# Substitutions in an antibody Fv against a Microbacteriaceae helix-turn-helix protein

Target, a helix-turn-helix protein from Microbacteriaceae: MRSSPIRDAATLGLVLRHARIQRGLTQTDLAEILDVHQSYIAGMEAGKSVKAVERLLEMARETGVTIIAEVDDDPVSGPRGNR

Starting Fv: VH: QVQLVQSGAEVKKPGASVKVSCKASGYSFNIPLRNWVRQAPGQGLEWIGWIAEIKGKVKYNEKFKGRVTMTRDTSISTAYMELSRLRSDDTAVYYCATRGQYDGSMHHYWGQGTLVTVSS VL: DIQMTQSPSSLSASVGDRVTITCKASQNVGNELAWFQQKPGKAPKALIYSGSSLVSGVPSRFSGSGSGTDFTLTISSLQPEDFATYYCQQLESATNTFGQGTKLEIK

Structure prediction before any mutation:
Amino acid sequence: MRSSPIRDAATLGLVLRHARIQRGLTQTDLAEILDVHQSYIAGMEAGKSVKAVERLLEMARETGVTIIAEVDDDPVSGPRGNR
Amino acid sequence: QVQLVQSGAEVKKPGASVKVSCKASGYSFNIPLRNWVRQAPGQGLEWIGWIAEIKGKVKYNEKFKGRVTMTRDTSISTAYMELSRLRSDDTAVYYCATRGQYDGSMHHYWGQGTLVTVSS
Amino acid sequence: DIQMTQSPSSLSASVGDRVTITCKASQNVGNELAWFQQKPGKAPKALIYSGSSLVSGVPSRFSGSGSGTDFTLTISSLQPEDFATYYCQQLESATNTFGQGTKLEIK
């Protein structure tokens, strides 16, 4: 597990990019899964988020709320076989 | 380590269907796509499609649209590829594959392959 | 669909040679290109991802370069175990496509 404090849209974008790459997804793969254009994925990863997300992150900063992203970065972390 | 174990070889007549399974062991719940690729005797690799493990969304190579169906059962970490209306040029080894990162490095996992022979 | 064209279709080389294999995409694929090695009777093995990043455990004599439409796999000093067929695969479009393969024979 990797944890990242999310203070702004740029950091959120970077975390999402790393998580996507970690799972072996291209931007096109993810866009297809989510039924969006690839440019939407690229924009979000570059820190171009909607105003609601930006305001939420700003509110968290001003009130001392820490938003933490936890990314499962170990796809082979369990014992052999199904649990 | 992650292993992809496929079902055994099959012999089919033209017009029949085949369903190949691909079970992931180790830990595969974080790997979002299962790809299917085939290789006819003496030929190159041909991508058939993928299924997204979490949502079940599929994407097929247009060549196979209408004849291929991909499904999965997440409770047993198994993906399936069914090819219908088989013809002799569908004779190939069928592979499942996936990719993902661990310990900072990208890894690719391939099943052992399933030979499907279509003959009269 | 994005077509991938490999060159050459086959080649022969000696142990110790520097070998290059090229892959040309019909459309810009950015850096979303992988290289695979396949030996007879075996599943393909990944060598390079994202155009130039080496897969863990792959010998450093393998390297990838290029972006956009033109990509190169290089083996800097060919070893006997490198006899195989090599494939590129583009991952930029939703319909991933492979090159037709390059058979490398060692003299």

The target site comprised helical residues I21–R23, T28, D29 and E32–L34, with loop residues G24–T26, D72, D74–S77 and R83. Binder residues are marked VH or VL, and numbering is sequential along each chain.

All structures and outcomes here were predicted by a model, and none was tested experimentally. Each step was made on the baseline, the best design up to that point. The first baseline was the starting Fv, which the model could not place reliably on the target.

## Step 1: VH L33F

Entry for VH L33F: relative to the baseline, predicted binding deteriorated. Neither leucine nor the larger phenylalanine at this CDR-H1 position gave a dependable pose, so contacts could not explain the decline. Leucine stayed.

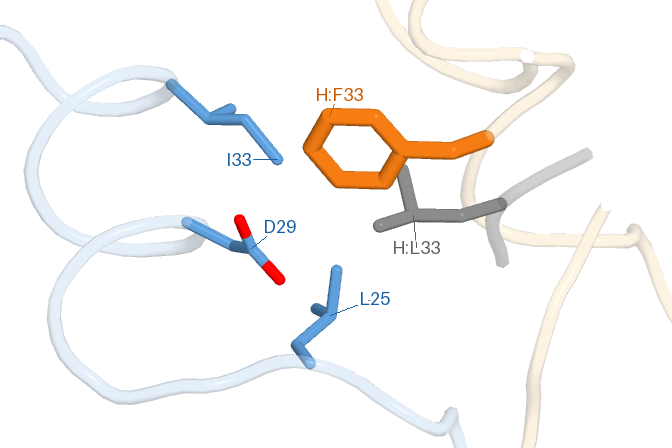
VH L33F near target L25, D29 and I33, with the old side chain gray, the new one orange and target residues blue. The close-ups each come from a single predicted structure, whose polar contacts are dashed; only those that persist from model to model count as bonds in the text.

## Step 2: VH F29N, K57F and R99Q

Status of VH F29N, K57F and R99Q: predicted affinity diminished versus the baseline. The set removed a ring from CDR-H1 and positive charges from CDR-H2 and CDR-H3. Placement remained uncertain, no single substitution could be blamed, and all were dropped.

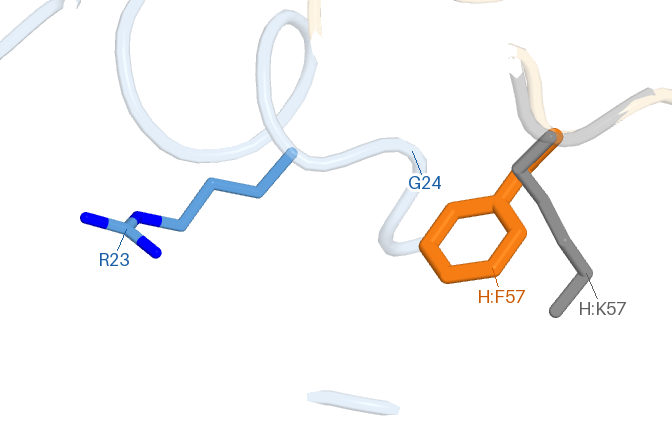
VH K57F with target R23 and G24, the old binder laid onto the new pose.

## Step 3: VL N96H

The complex bearing VL N96H was predicted to be tighter than the baseline's. A defined pose emerged, with the CDR-L3 histidine hydrogen-bonded to target D29. Its ring reaches farther than asparagine's amide and can donate to a carboxylate, which may have helped settle the Fv. This became the baseline.

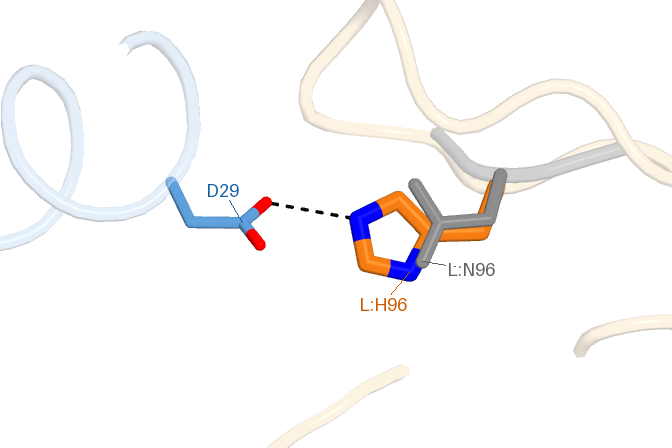
VL N96H beside target D29.

## Step 4: VH G26E

With VH G26E introduced, the computed verdict for binding was no change. The CDR-H1 glycine had made no consistent contact, and glutamate only grazed target V76, whose nonpolar side chain offers a charge little. Glycine was kept.

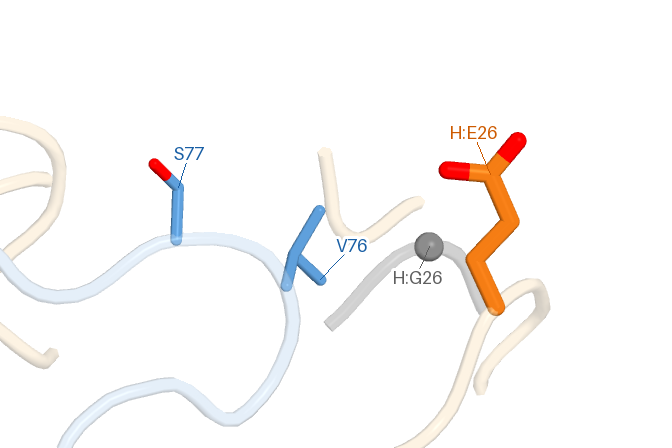
VH G26E near target V76 and S77.

## Step 5: VH Y102F

Predicted binding with VH Y102F held. The CDR-H3 tyrosine had rested against target V76, whereas phenylalanine lay against target D74. The hydroxyl appeared dispensable, but removing it gained nothing, and the baseline stood.

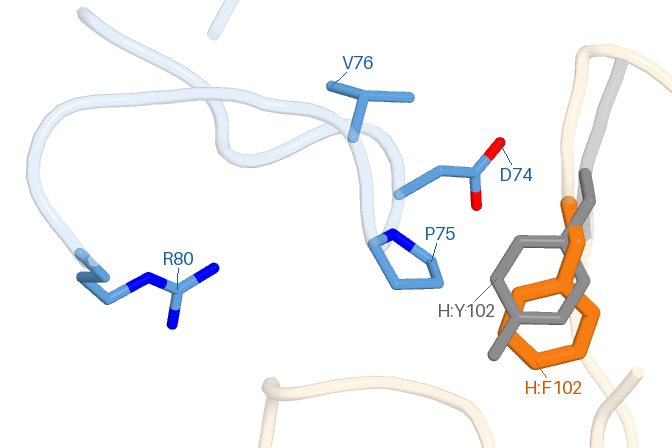
VH Y102F with target D74, P75, V76 and R80.

## Step 6: VH G100V

Entry for VH G100V: modelled binding improved on the baseline. The CDR-H3 glycine had only brushed target Q22, R23 and G24, while valine sat against target P75. VH S28 gained hydrogen bonds to the backbone of that proline, although VL E32 lost its packing against target T26. A compact hydrophobic side chain suits a proline ring and plausibly steadied this target loop. Valine was adopted.

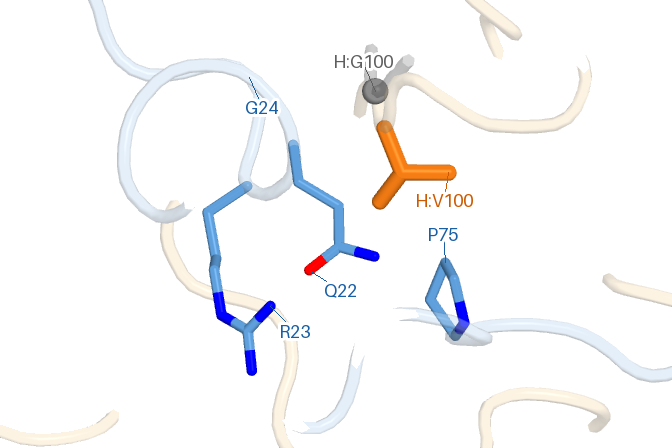
VH G100V with target Q22, R23, G24 and P75.

## Step 7: VH Q101G

Status of VH Q101G: predicted affinity was retained. Glycine gave up the CDR-H3 glutamine's packing against target I21 and Q22 but preserved the main-chain hydrogen bond with Q22, which needs no side chain. VH M106 also gained contact with target G24, perhaps compensating. Glutamine remained.

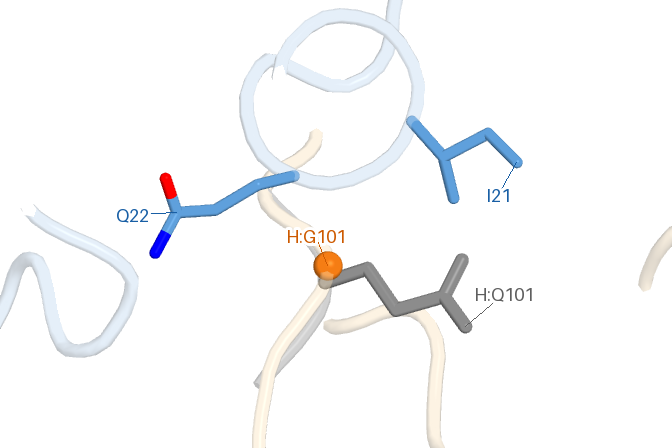
VH Q101G beside target I21 and Q22.

## Step 8: VH S28T

The modelled complex with VH S28T was likely no different in strength from the baseline's. Both hydroxyl-bearing residues in CDR-H1 hydrogen-bonded to the backbone of target D74 and P75. Threonine extended the packing from P75 to target V76 and S77 without evident benefit, and was not adopted.

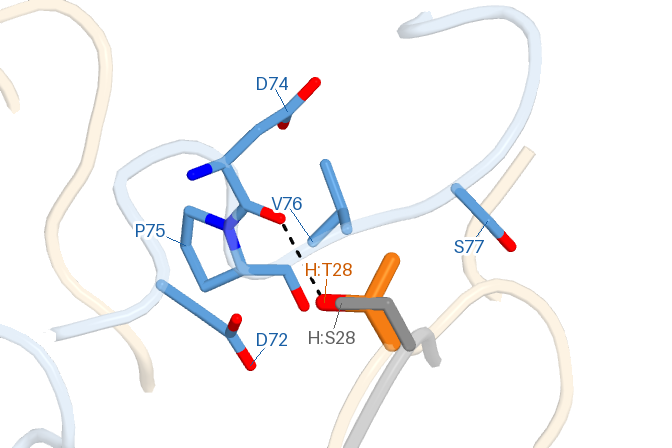
VH S28T with target D72 and D74–S77.

## Step 9: VH R99N, VL L91F and VL S93Y

With VH R99N, VL L91F and VL S93Y introduced, the predicted verdict was severe impairment. The Fv no longer had a credible placement. VH R99 in CDR-H3 had lain against target G24, hydrogen-bonded to its backbone and formed a salt bridge with target D29. In CDR-L3, VL L91 had skimmed target T26, and VL S93 target T28 and D29. Losing arginine's reach and charge could have been responsible, as could crowding by the new rings. The set was discarded.

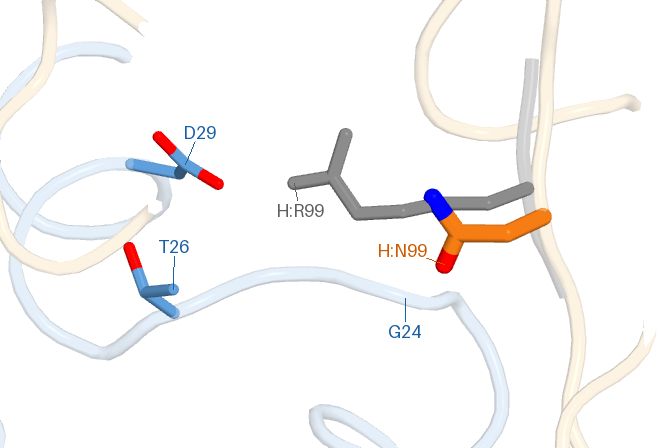
VH R99N with target G24, T26 and D29.

## Step 10: VH R99D, VH Q101N and VL E32N

Predicted binding with VH R99D, VH Q101N and VL E32N worsened sharply. The pose became unreliable. Aspartate replaced the arginine paired with target D29, inviting repulsion. The other substitutions shortened VH Q101, which had packed against target I21 and Q22, and VL E32 in CDR-L1, which had just reached target T26. Replacement of VH R99 was common to this step and steps 2 and 9, making it a suspect, but it was never isolated. The baseline stood.

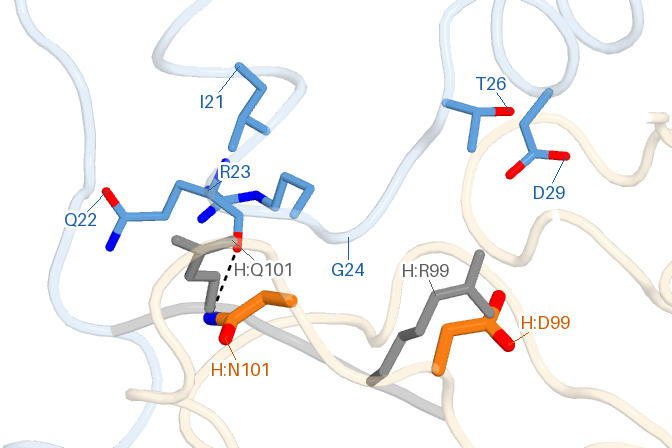
VH Q101N and R99D with target I21–G24, T26 and D29.

## Step 11: VH Y102F

Entry for VH Y102F, now alongside VH V100: predicted binding persisted unchanged. Either ring lay against target P75 and V76, and VL E32 regained its packing against target T26. The hydroxyl again seemed unimportant, and tyrosine stayed.

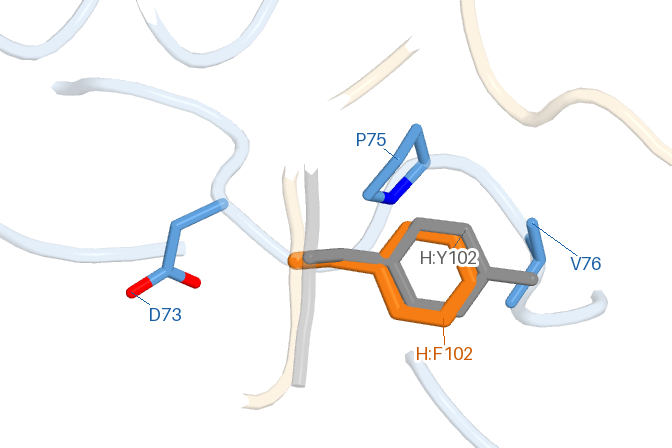
VH Y102F with target D73, P75 and V76.

## Step 12: VH G26A, VH V100T and VL H96M

Status of VH G26A, VH V100T and VL H96M: computed affinity diminished greatly, and no trustworthy pose remained. VH G26 had lightly touched target P75 and V76. Threonine put a polar group where valine had met P75, and methionine could not reproduce histidine's hydrogen bond to target D29. Either change might have hurt, but the effects were not separable. None was kept.

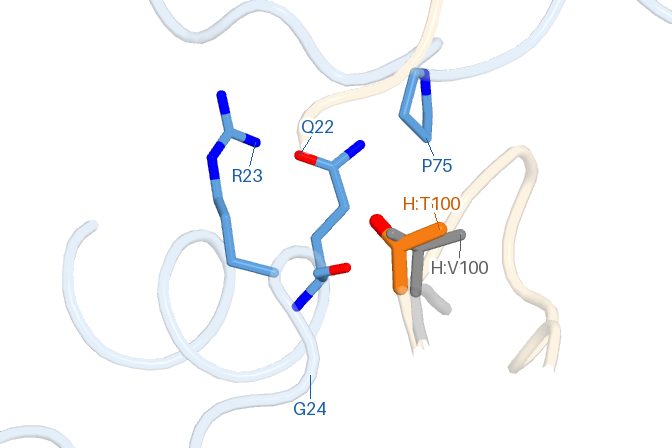
VH V100T with target Q22, R23, G24 and P75, the variant laid onto the earlier design's pose.

## Step 13: VH P32G

The complex bearing VH P32G was predicted to be tighter than the baseline's. The CDR-H1 proline had pressed against target R23 and L25, which glycine scarcely reached. VH M106 gained contact with target G24, and VH S28 lost its hydrogen bond to the target D74 backbone. These contacts did not readily explain the gain; removing the rigid ring may have let the loop relax. This became the baseline.

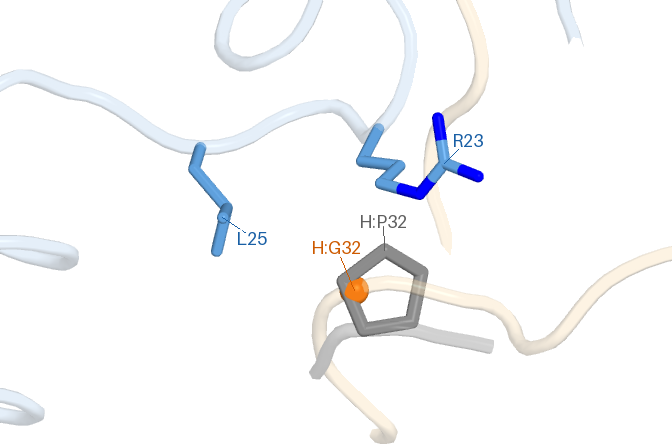
VH P32G beside target R23 and L25.

## Step 14: VH F29S, VH Q101Y and VL S93D

With VH F29S, VH Q101Y and VL S93D introduced, the computed verdict for binding was improvement. VH S29 traded phenylalanine's packing against target R23, D72 and P75 for a hydrogen bond from its own backbone to R23. VH Y101 kept glutamine's contacts with target I21 and Q22, including the main-chain bond. VL D93 grazed target T28 but no longer target D29.

Elsewhere, VH G32 gained a main-chain hydrogen bond with target R23, and the backbones of VL L91 and A94 bonded to target T28. VH R99 lost its salt bridge with target D29. The new hydrogen bonds may have outweighed the losses, though no substitution could be credited alone. All three entered the baseline.

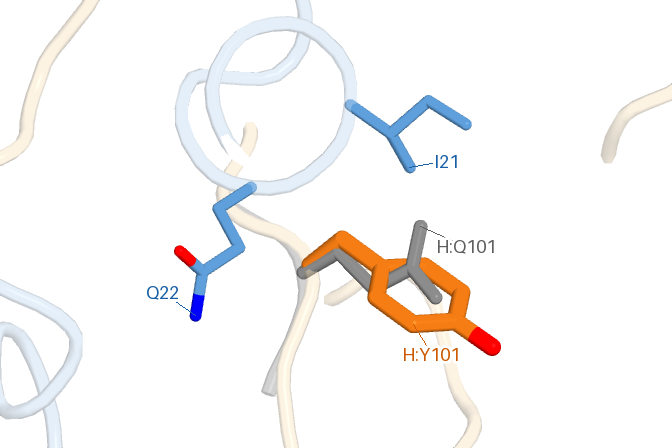
VH Q101Y beside target I21 and Q22.

## Step 15: VH Y102R

Predicted binding with VH Y102R held. Tyrosine no longer had a persistent target contact in this baseline. Arginine lay against target D74 and P75 but formed no salt bridge, which may be why its charge brought nothing. It was not adopted.

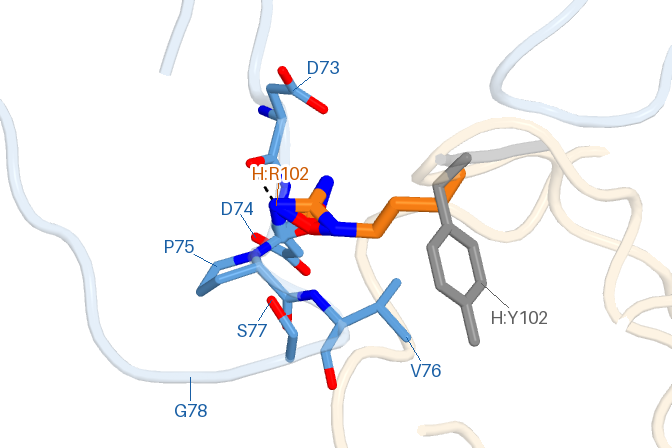
VH Y102R along target D73–G78.

## Step 16: VH I54T

Entry for VH I54T: modelled binding stayed level with the baseline. The CDR-H2 isoleucine's faint contact with target R23 disappeared, while VH K57 exchanged a hydrogen bond to the target E32 backbone for packing against that residue. The position seemed peripheral, and isoleucine stayed.

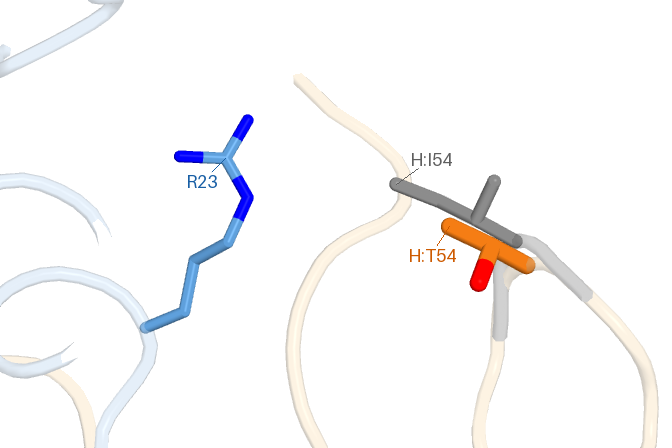
VH I54T near target R23.

## Step 17: VH D103N

Status of VH D103N: predicted affinity matched the baseline's. Neither residue at this CDR-H3 position engaged the target consistently, so the charge probably mattered little. Aspartate was kept.

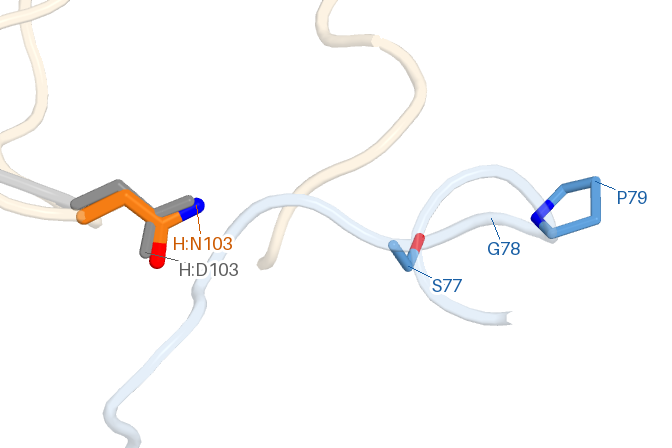
VH D103N near target S77, G78 and P79.

## Step 18: VH Y27R

The modelled complex with VH Y27R was likely about as tight as the baseline's. The CDR-H1 tyrosine had packed against target P75 and R83, whereas arginine only brushed target D73. The pose also shifted, so this was not a clean test of the ring's contribution. Tyrosine remained.

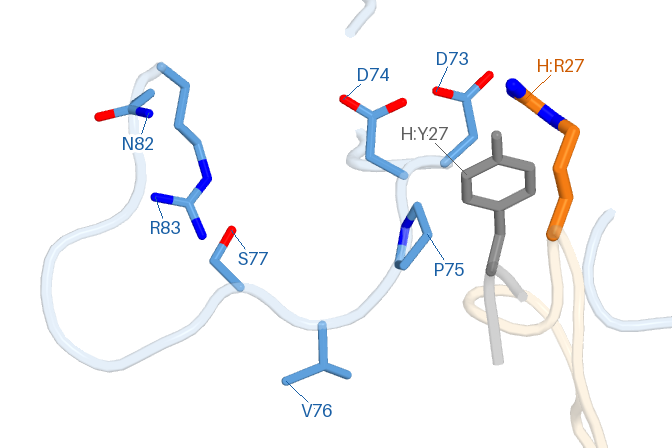
VH Y27R with target D73–S77, N82 and R83.

## The best design

The Fv from step 14 was the best overall, carrying VH F29S, P32G, G100V and Q101Y with VL S93D and N96H. Its predicted binding was far better than the starting Fv's, and its interface was modelled with confidence.

Final Fv: VH: QVQLVQSGAEVKKPGASVKVSCKASGYSSNIGLRNWVRQAPGQGLEWIGWIAEIKGKVKYNEKFKGRVTMTRDTSISTAYMELSRLRSDDTAVYYCATRVYYDGSMHHYWGQGTLVTVSS VL: DIQMTQSPSSLSASVGDRVTITCKASQNVGNELAWFQQKPGKAPKALIYSGSSLVSGVPSRFSGSGSGTDFTLTISSLQPEDFATYYCQQLEDATHTFGQGTKLEIK

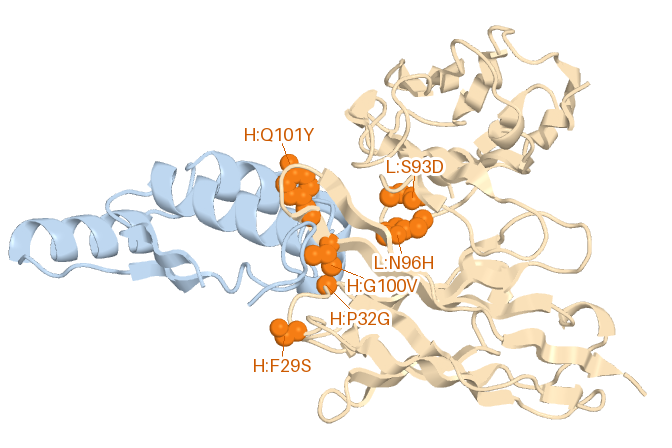
The final complex, with the target pale blue, the binder pale orange and side chains that differ from the start as orange spheres.

## What this target wants

The predictions favored a hydrogen-bonding histidine at VL 96 for target D29, a compact hydrophobic valine at VH 100 for target P75, and flexible glycine over proline at VH 32. Each was supported by a single substitution.

Backbone hydrogen bonds carried much of the final interface: VH S29, I31 and G32 bonded to target R23, VH Y101 to target Q22, and VL L91, E92 and A94 to target T28. Loop shape probably mattered here as much as side-chain identity. VH R99 bonded to the target G24 backbone, and VH L33 lay against target L25 and D29. In CDR-H2, VH W50, A52, K55 and K57 surrounded target I33, and VH K59 formed a salt bridge with target E32, although none of these was tested alone.

The predictions argued against phenylalanine at VH 33, at least in the starting Fv, and for caution over replacing VH R99, or changing VH V100 and VL H96 together, though those losses came only in combined substitutions. Single changes at VH 26, 27, 28, 54, 102 and 103 were tolerated, but extra contact with target D73–S77 from these positions brought no predicted gain.